Engineer: The target is an ADF-H domain-containing protein from Chlorarachniophyceae.

Target sequence: MASGIKVDKGAFKTYDEDMKKKHNYKFLLFQLNKKMDKVVIVDQEKGDKKLNPSYDDFIKALCVEGQPRWGVLDYEAKKKDGSILNKLVMFSWCQDTAALRKKMLHGSTNNTVKSKLGIETCFHASSPADIEETVVMEKYGLETKTN

Starting minibinder: SEEREEREQEEFIREAKELAGDVKGFLNHGEYEVAIELAIYKYERAETERLREMYLRSLRKIIRAYRAAQQ

The two are predicted to dock like this:
């Protein structure tokens, strides 16, 4: 890993045990800590499944001005045949205007985060439009059902 | 010692592969200044002269590519 930065062991435990295994979170957010030497969970409460957060709630929490972040979303959608798609999907948020060192460390840590969390699919975004829900649905060949 | 030399060779190969991948990714997106920053960051933290030389060579190549892209 080019940056030498790793995912905090406690953050990984929360992801692995509380989100992946127990399904307590609709989403989790990660970023570099203040020292920029490890990947930590931030705003953990926002993804609590008890809050029933929407896709838009996830995007608003992920797409913070000037702060690169990773998001993991427990994505659920209905396929054309009526079955339910459930899949952990990763997102990498990094604006072109973010500070140079933040962009460098975030970009060089993407693969470390993806590999540690064991997630195959990662959407990259420099603006919220890059990851509108329709973009994600098109990737999986799904139709949006309006609420 | 042989153990130290083997460990240093393994680190060099790993670092070279990871650096090349990250630089390629940045350059494919036109992020030349980000790639320069990465090379400088790695150079400053290099533990062996061989690594320092590699990061300098990468930095020079990135700067050359950046100048060519501005023409």

Analyst: All structures and binding outcomes here are computed, not measured.

Engineer: The first mutant is D22N+H29R. In the binder's first helix, D22 rests against target S108, while H29 has no steady target contact. Does the pair tend to improve or spoil binding?

Analyst: It tends to improve predicted binding, and becomes the running best. N22 still meets S108, now without a charge, and R29 makes no lasting contact. Binder E31 loses its salt bridge to target K103, and binder K42 leaves target A2. The contacts don't explain the gain, and neither substitution can be credited alone.

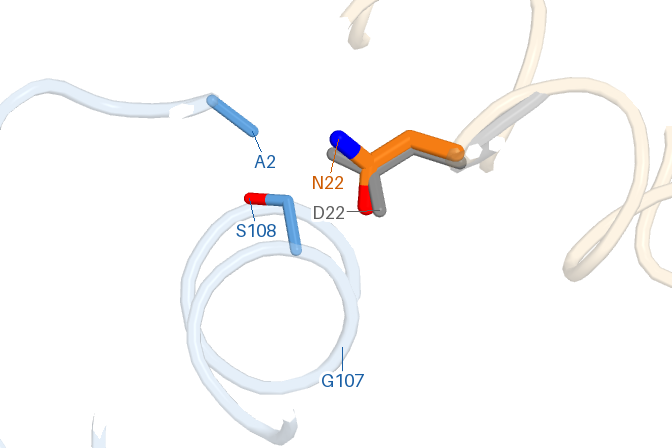
D22N near target A2, G107 and S108, with old side chains gray, new ones orange and target residues blue. The close-ups each come from a single predicted structure, whose polar contacts are dashed; only those that persist from model to model count as bonds in the text.

Engineer: Is N22W+L38F likely to be harmful? Binder N22 touches target S108, and L38, in the second helix, packs against target M104.

Analyst: Yes, likely harmful, so it is dropped. W22 reaches target A2, G107 and S108, and F38 reaches A2, M104 and S108. But binder F26 loses target M104 and G107, so the two bulky rings may displace a useful neighbor.

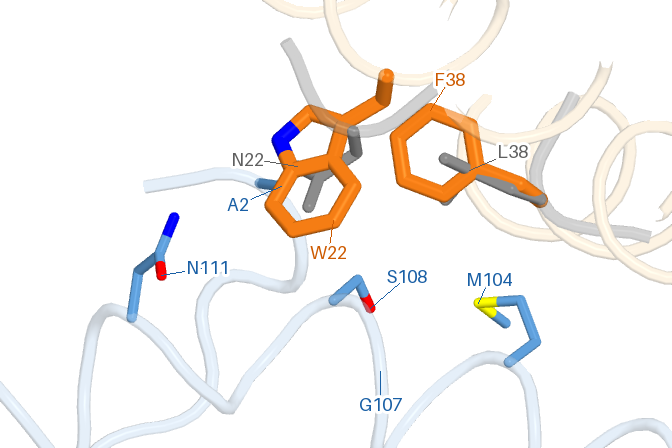
N22W+L38F with target A2, M104, G107, S108 and N111.

Engineer: Binder R50, in the third helix, has no steady contact with the target. Does R50Q help or hurt?

Analyst: Neither, by prediction, and R50 stays. Q50 is also away from the interface, which probably explains why losing the charge matters little.

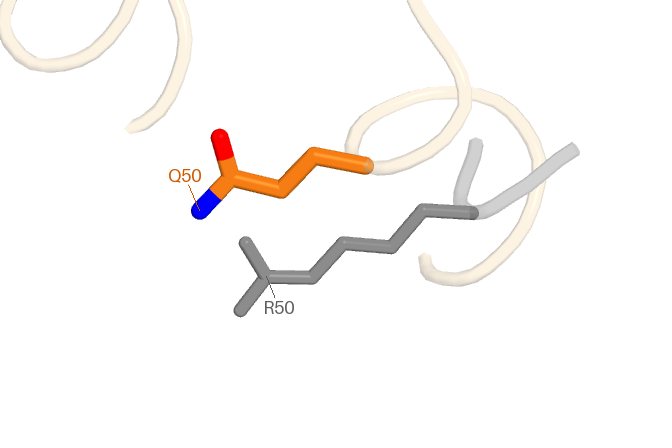
R50Q, with no target residue near enough to draw.

Engineer: Binder E37, in the second helix, lies against target L100 and M104 and forms a salt bridge with R101. How does E37A stack up against the running best?

Analyst: Far behind it in predicted binding. A37 still touches L100 and M104, but a methyl group cannot pair with R101. The missing salt bridge is the likely cost.

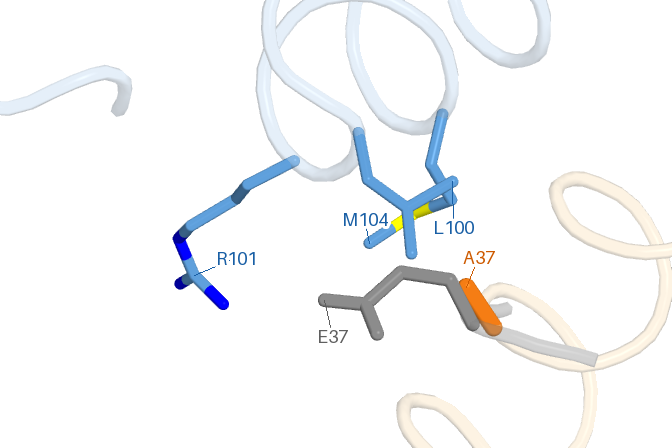
E37A with target L100, R101 and M104.

Engineer: One helical turn along, binder Y41 packs against target R101, M104 and L105. Is Y41E a poorer binder than the running best?

Analyst: Yes, it is predicted to be far poorer, with no reliable placement on the target. Glutamate might seem a partner for R101, but it probably cannot replace a broad ring over the greasy M104 and L105.

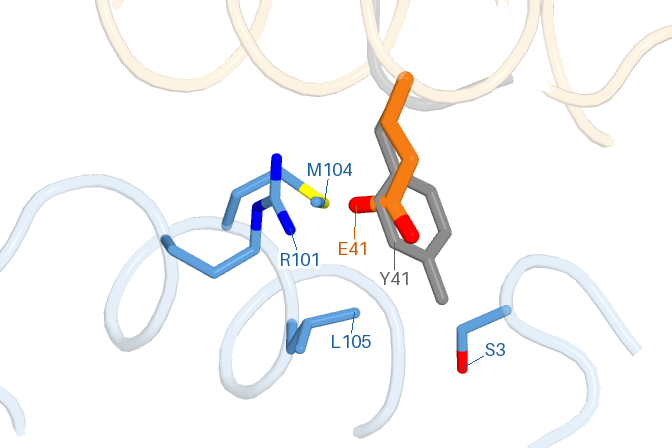
Y41E overlaid on the earlier pose, with target S3, R101, M104 and L105.

Engineer: Statement: E37N, replacing the binder glutamate that meets target L100, R101 and M104, would impair recognition. True?

Analyst: True, predicted recognition is severely impaired, and the complex has no convincing arrangement. Asparagine is polar but shorter and uncharged, so polarity alone seems insufficient beside R101.

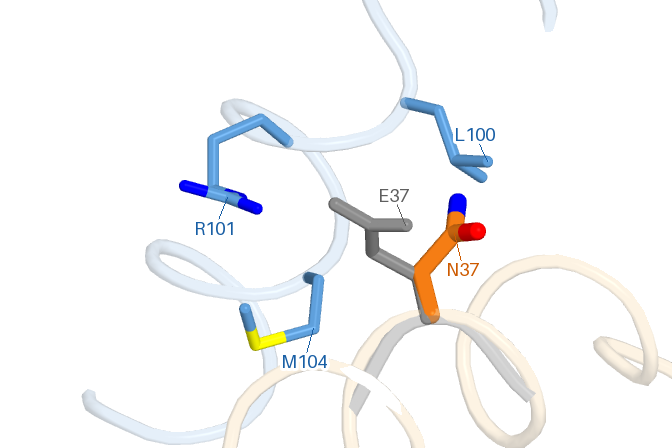
E37N overlaid on the earlier pose, with target L100, R101 and M104.

Engineer: Y41F removes the hydroxyl from the binder ring lying on target R101, M104 and L105. Does that tend to improve or spoil binding?

Analyst: It seems to do neither in the predictions, so Y41 stays. F41 keeps the same partners, and binder K42 regains target A2. The ring appears to matter more than its hydroxyl.

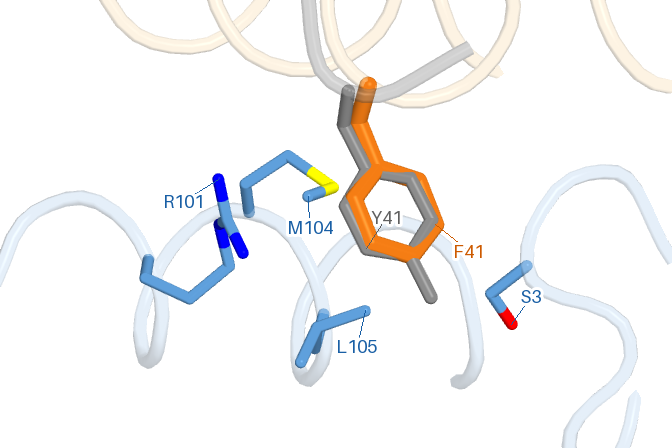
Y41F with target S3, R101, M104 and L105.

Engineer: Is F26Y+Y41F likely to be harmful? Binder F26, in the first helix, sits on target M104, G107 and S108, and Y41 on R101, M104 and L105.

Analyst: Yes, likely very harmful, and no trustworthy pose emerges. Since Y41F alone is neutral, suspicion falls on F26Y. Glycine has no side chain, so a ring can lie close to the target helix at G107, perhaps leaving no room or partner for an added hydroxyl.

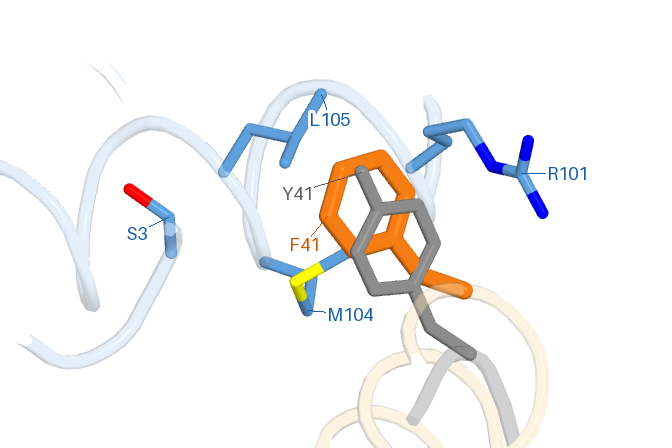
The Y41F substitution of this pair, with target S3, R101, M104 and L105.

Engineer: Does F26Y+E33A help or hurt? Binder F26 covers target M104, G107 and S108, while E33, in the second helix, only grazes target L100.

Analyst: It hurts predicted binding badly, and the binder's position becomes uncertain. F26Y is common to both of these mutants, which strengthens the case against it, though E33A may contribute.

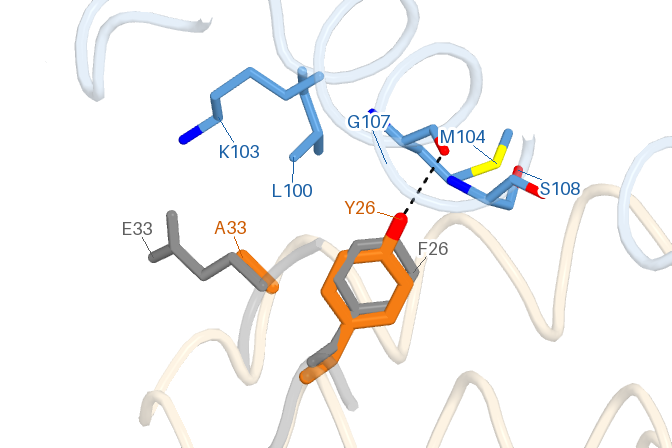
F26Y+E33A with target L100, K103, M104, G107 and S108.

Engineer: Binder E44, in the second helix, makes no steady target contact. How does E44W compare with the running best?

Analyst: It is predicted to fall far behind, without a dependable pose. The contacts don't explain this. A large ring might crowd the area near target R101, or the negative charge might be useful at a distance.

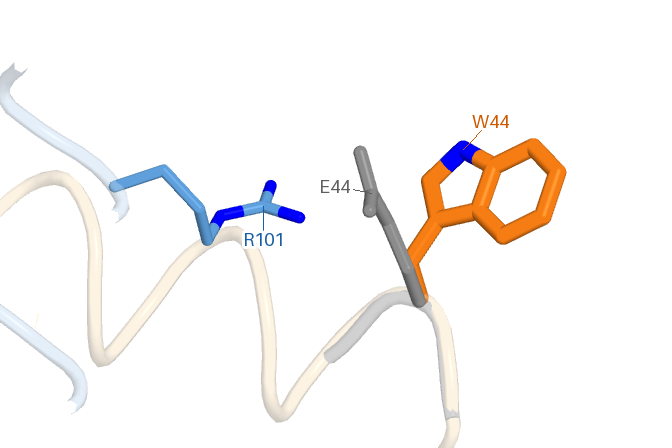
E44W overlaid on the earlier pose, with target R101.

Engineer: Is F26L+E33W a poorer binder? It replaces the binder ring on target M104, G107 and S108, and the glutamate that brushes target L100.

Analyst: Yes, far poorer by prediction, with no credible docking. Leucine is hydrophobic but lacks a flat face, and tryptophan may be too large beside L100. Either could be responsible.

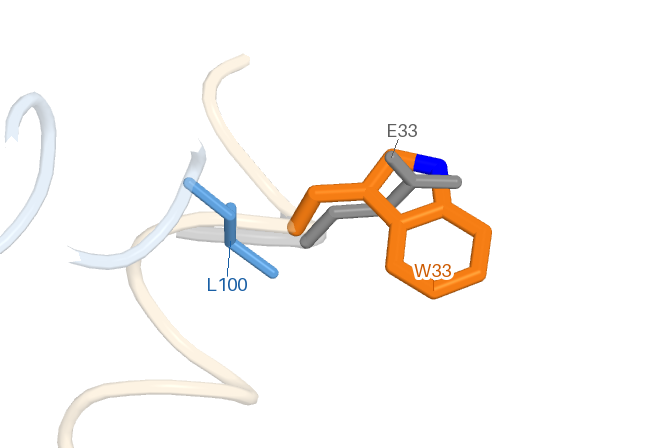
The E33W substitution overlaid on the earlier pose, with target L100.

Engineer: Binder E18, in the first helix, touches target M1 and A2 and hydrogen bonds to their backbone, while E44 has no steady partner. Statement: E18S+E44Y would impair recognition. True?

Analyst: True, it is expected to be greatly impaired, and the binder finds no settled position. Serine is probably too short to reach the target's N-terminus. But an aromatic at 44 has already fared badly alone, so the importance of E18 remains uncertain.

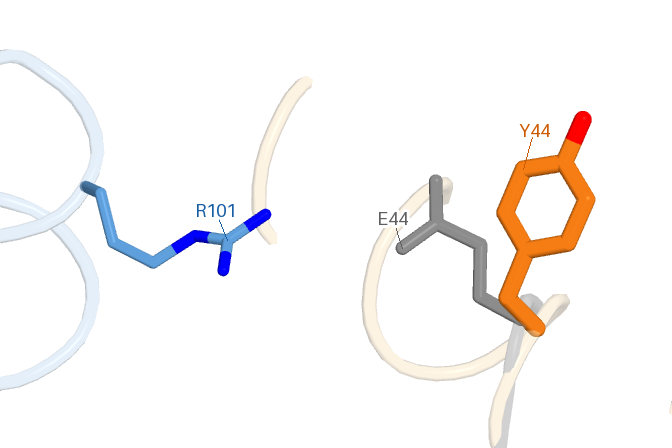
The E44Y substitution overlaid on the earlier pose, with target R101.

Engineer: Does F26I+E37D tend to improve or spoil binding? Binder F26 meets target M104, G107 and S108, and E37 meets L100 and M104 while pairing with R101.

Analyst: It tends to spoil predicted binding severely, leaving the pose unresolved. Aspartate keeps the charge with less reach, and isoleucine trades a ring for a branched chain. Both also favor helices less, and their effects can't be separated.

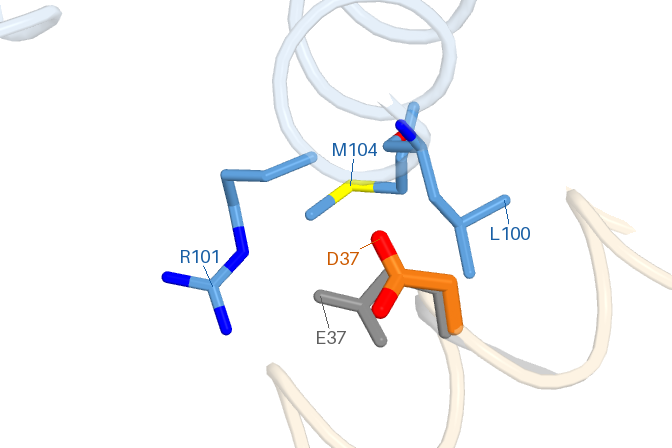
The E37D substitution overlaid on the earlier pose, with target L100, R101 and M104.

Engineer: Is L38Y+S58A likely to be harmful? Binder L38 touches target M104, and S58, in the third helix, has no steady target contact.

Analyst: No, likely beneficial, and this is the new running best, on top of D22N+H29R. Y38 spans target M104 and S108, and binder N22 gains a hydrogen bond to the S108 backbone. A58 stays off the target but may stabilize its helix, so the wider packing is only one possible cause.

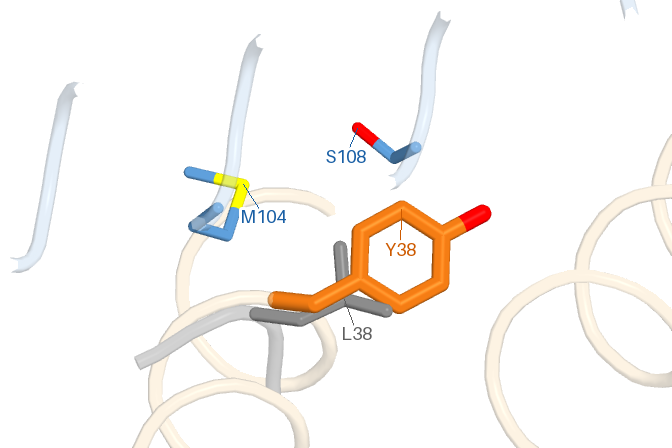
The L38Y substitution with target M104 and S108.

Engineer: Does E37W+Y38I help or hurt? Binder E37 pairs with target R101 and touches L100 and M104, while Y38 lies across M104 and S108.

Analyst: It hurts greatly in the predictions, which give no reliable complex. The pair removes both the acid facing R101 and the ring reaching S108, and extra hydrophobic bulk at 37 apparently doesn't compensate.

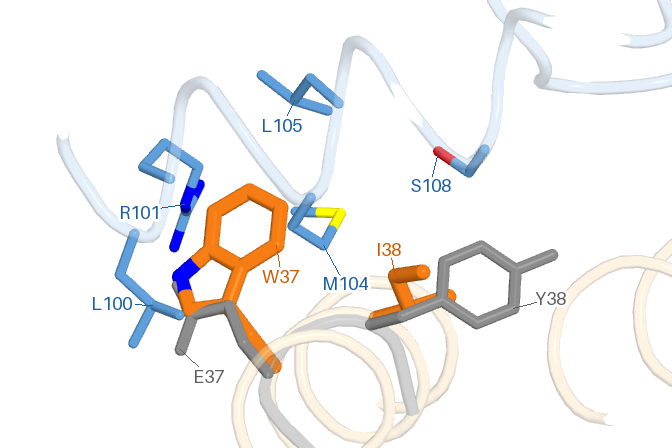
E37W+Y38I overlaid on the earlier pose, with target L100, R101, M104, L105 and S108.

Engineer: With Y38 and A58 in place, binder E37 still meets target L100, M104 and R101. How does E37A stack up now?

Analyst: Far behind the running best in computed binding. A37 touches only L100, losing M104 along with the salt bridge. The gains elsewhere don't seem to make glutamate dispensable.

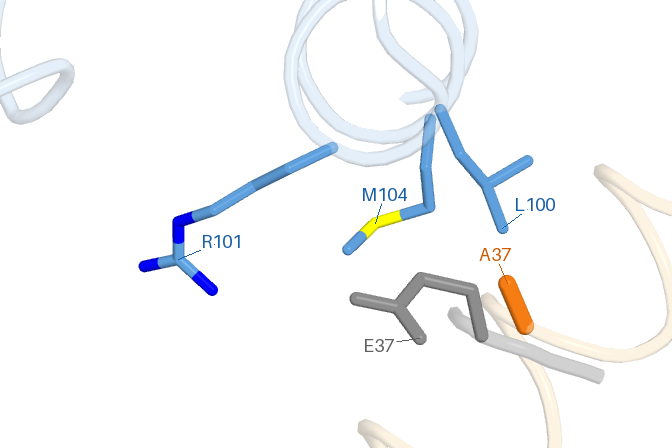
E37A with target L100, R101 and M104.

Engineer: In this same background, binder Y41 rests on target M104 and L105. Is Y41E a poorer binder?

Analyst: Yes, it is predicted to be much poorer, again with no clear pose. Putting a charge against these nonpolar side chains is probably costly, even with Y38 nearby.

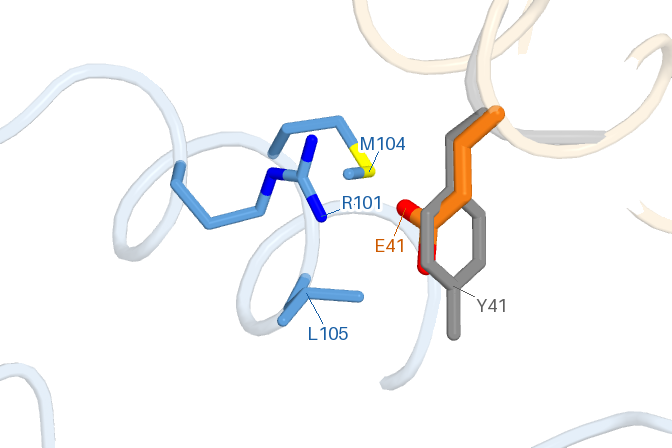
Y41E overlaid on the earlier pose, with target R101, M104 and L105.

Engineer: Binder E37 contacts target L100, M104 and R101, while K42, in the same helix, only skims target S3. Statement: E37I+K42Q would impair recognition. True?

Analyst: True, predicted recognition suffers greatly. The binder sits differently, with I37 against target S3 and L105 and Q42 just brushing L100. That suggests the salt bridge helps orient the helix, although K42Q may share the blame.

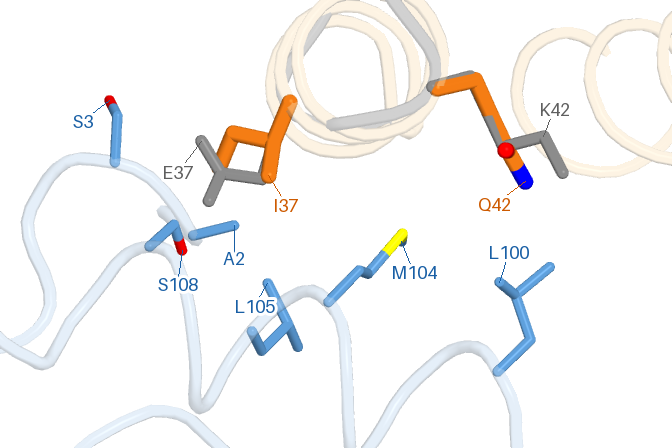
E37I+K42Q with the earlier binder superposed, and target A2, S3, L100, M104, L105 and S108.

Engineer: Binder G25, in the first helix, has no steady target contact. Does G25F tend to improve or spoil binding?

Analyst: It tends to improve predicted binding, and is kept. F25 reaches H124 on a target strand. Binder E31 recovers its salt bridge with target K103, E18 packs against target A2, and Y41 hydrogen bonds to the target S3 backbone. The ring probably extends the interface, and replacing glycine may also steady the helix.

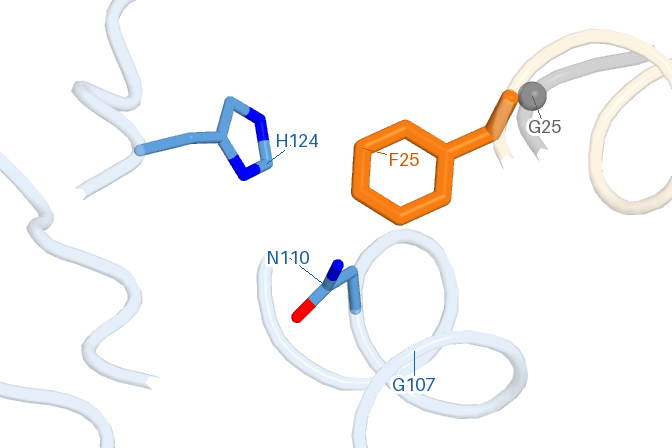
G25F with target G107, N110 and H124.

Engineer: Which design is best overall?

Analyst: The one carrying D22N+G25F+H29R+L38Y+S58A. It is predicted to bind far better than the start, with a confidently modelled interface.

Final sequence: SEEREEREQEEFIREAKELAGNVKFFLNRGEYEVAIEYAIYKYERAETERLREMYLRALRKIIRAYRAAQQ

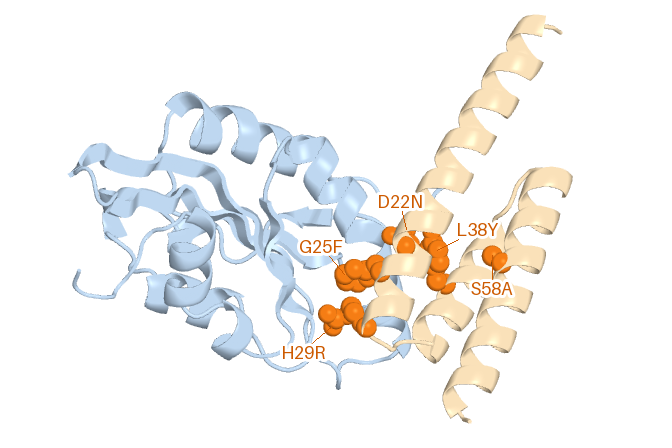
The final complex, with the target pale blue, the binder pale orange and side chains that differ from the start as orange spheres.

Engineer: What does this target want from a binder?

Analyst: The predictions favor hydrophobic cover around target M104, supplied by binder F26, V34, Y38 and Y41, beside a glutamate at 37 that pairs with target R101. Position 41 wants a ring, and tyrosine and phenylalanine do about equally well. Position 26 seems to want phenylalanine, though its replacements all come paired with other substitutions. At the edges, the predictions favor F25 against target H124 and are compatible with N22 at target S108, E31 at K103, and E18 and K42 at the target's N-terminus.

They argue against replacing E37, putting an acid at 41, adding a hydroxyl at 26, placing large aromatics at 44, or combining W22 with F38.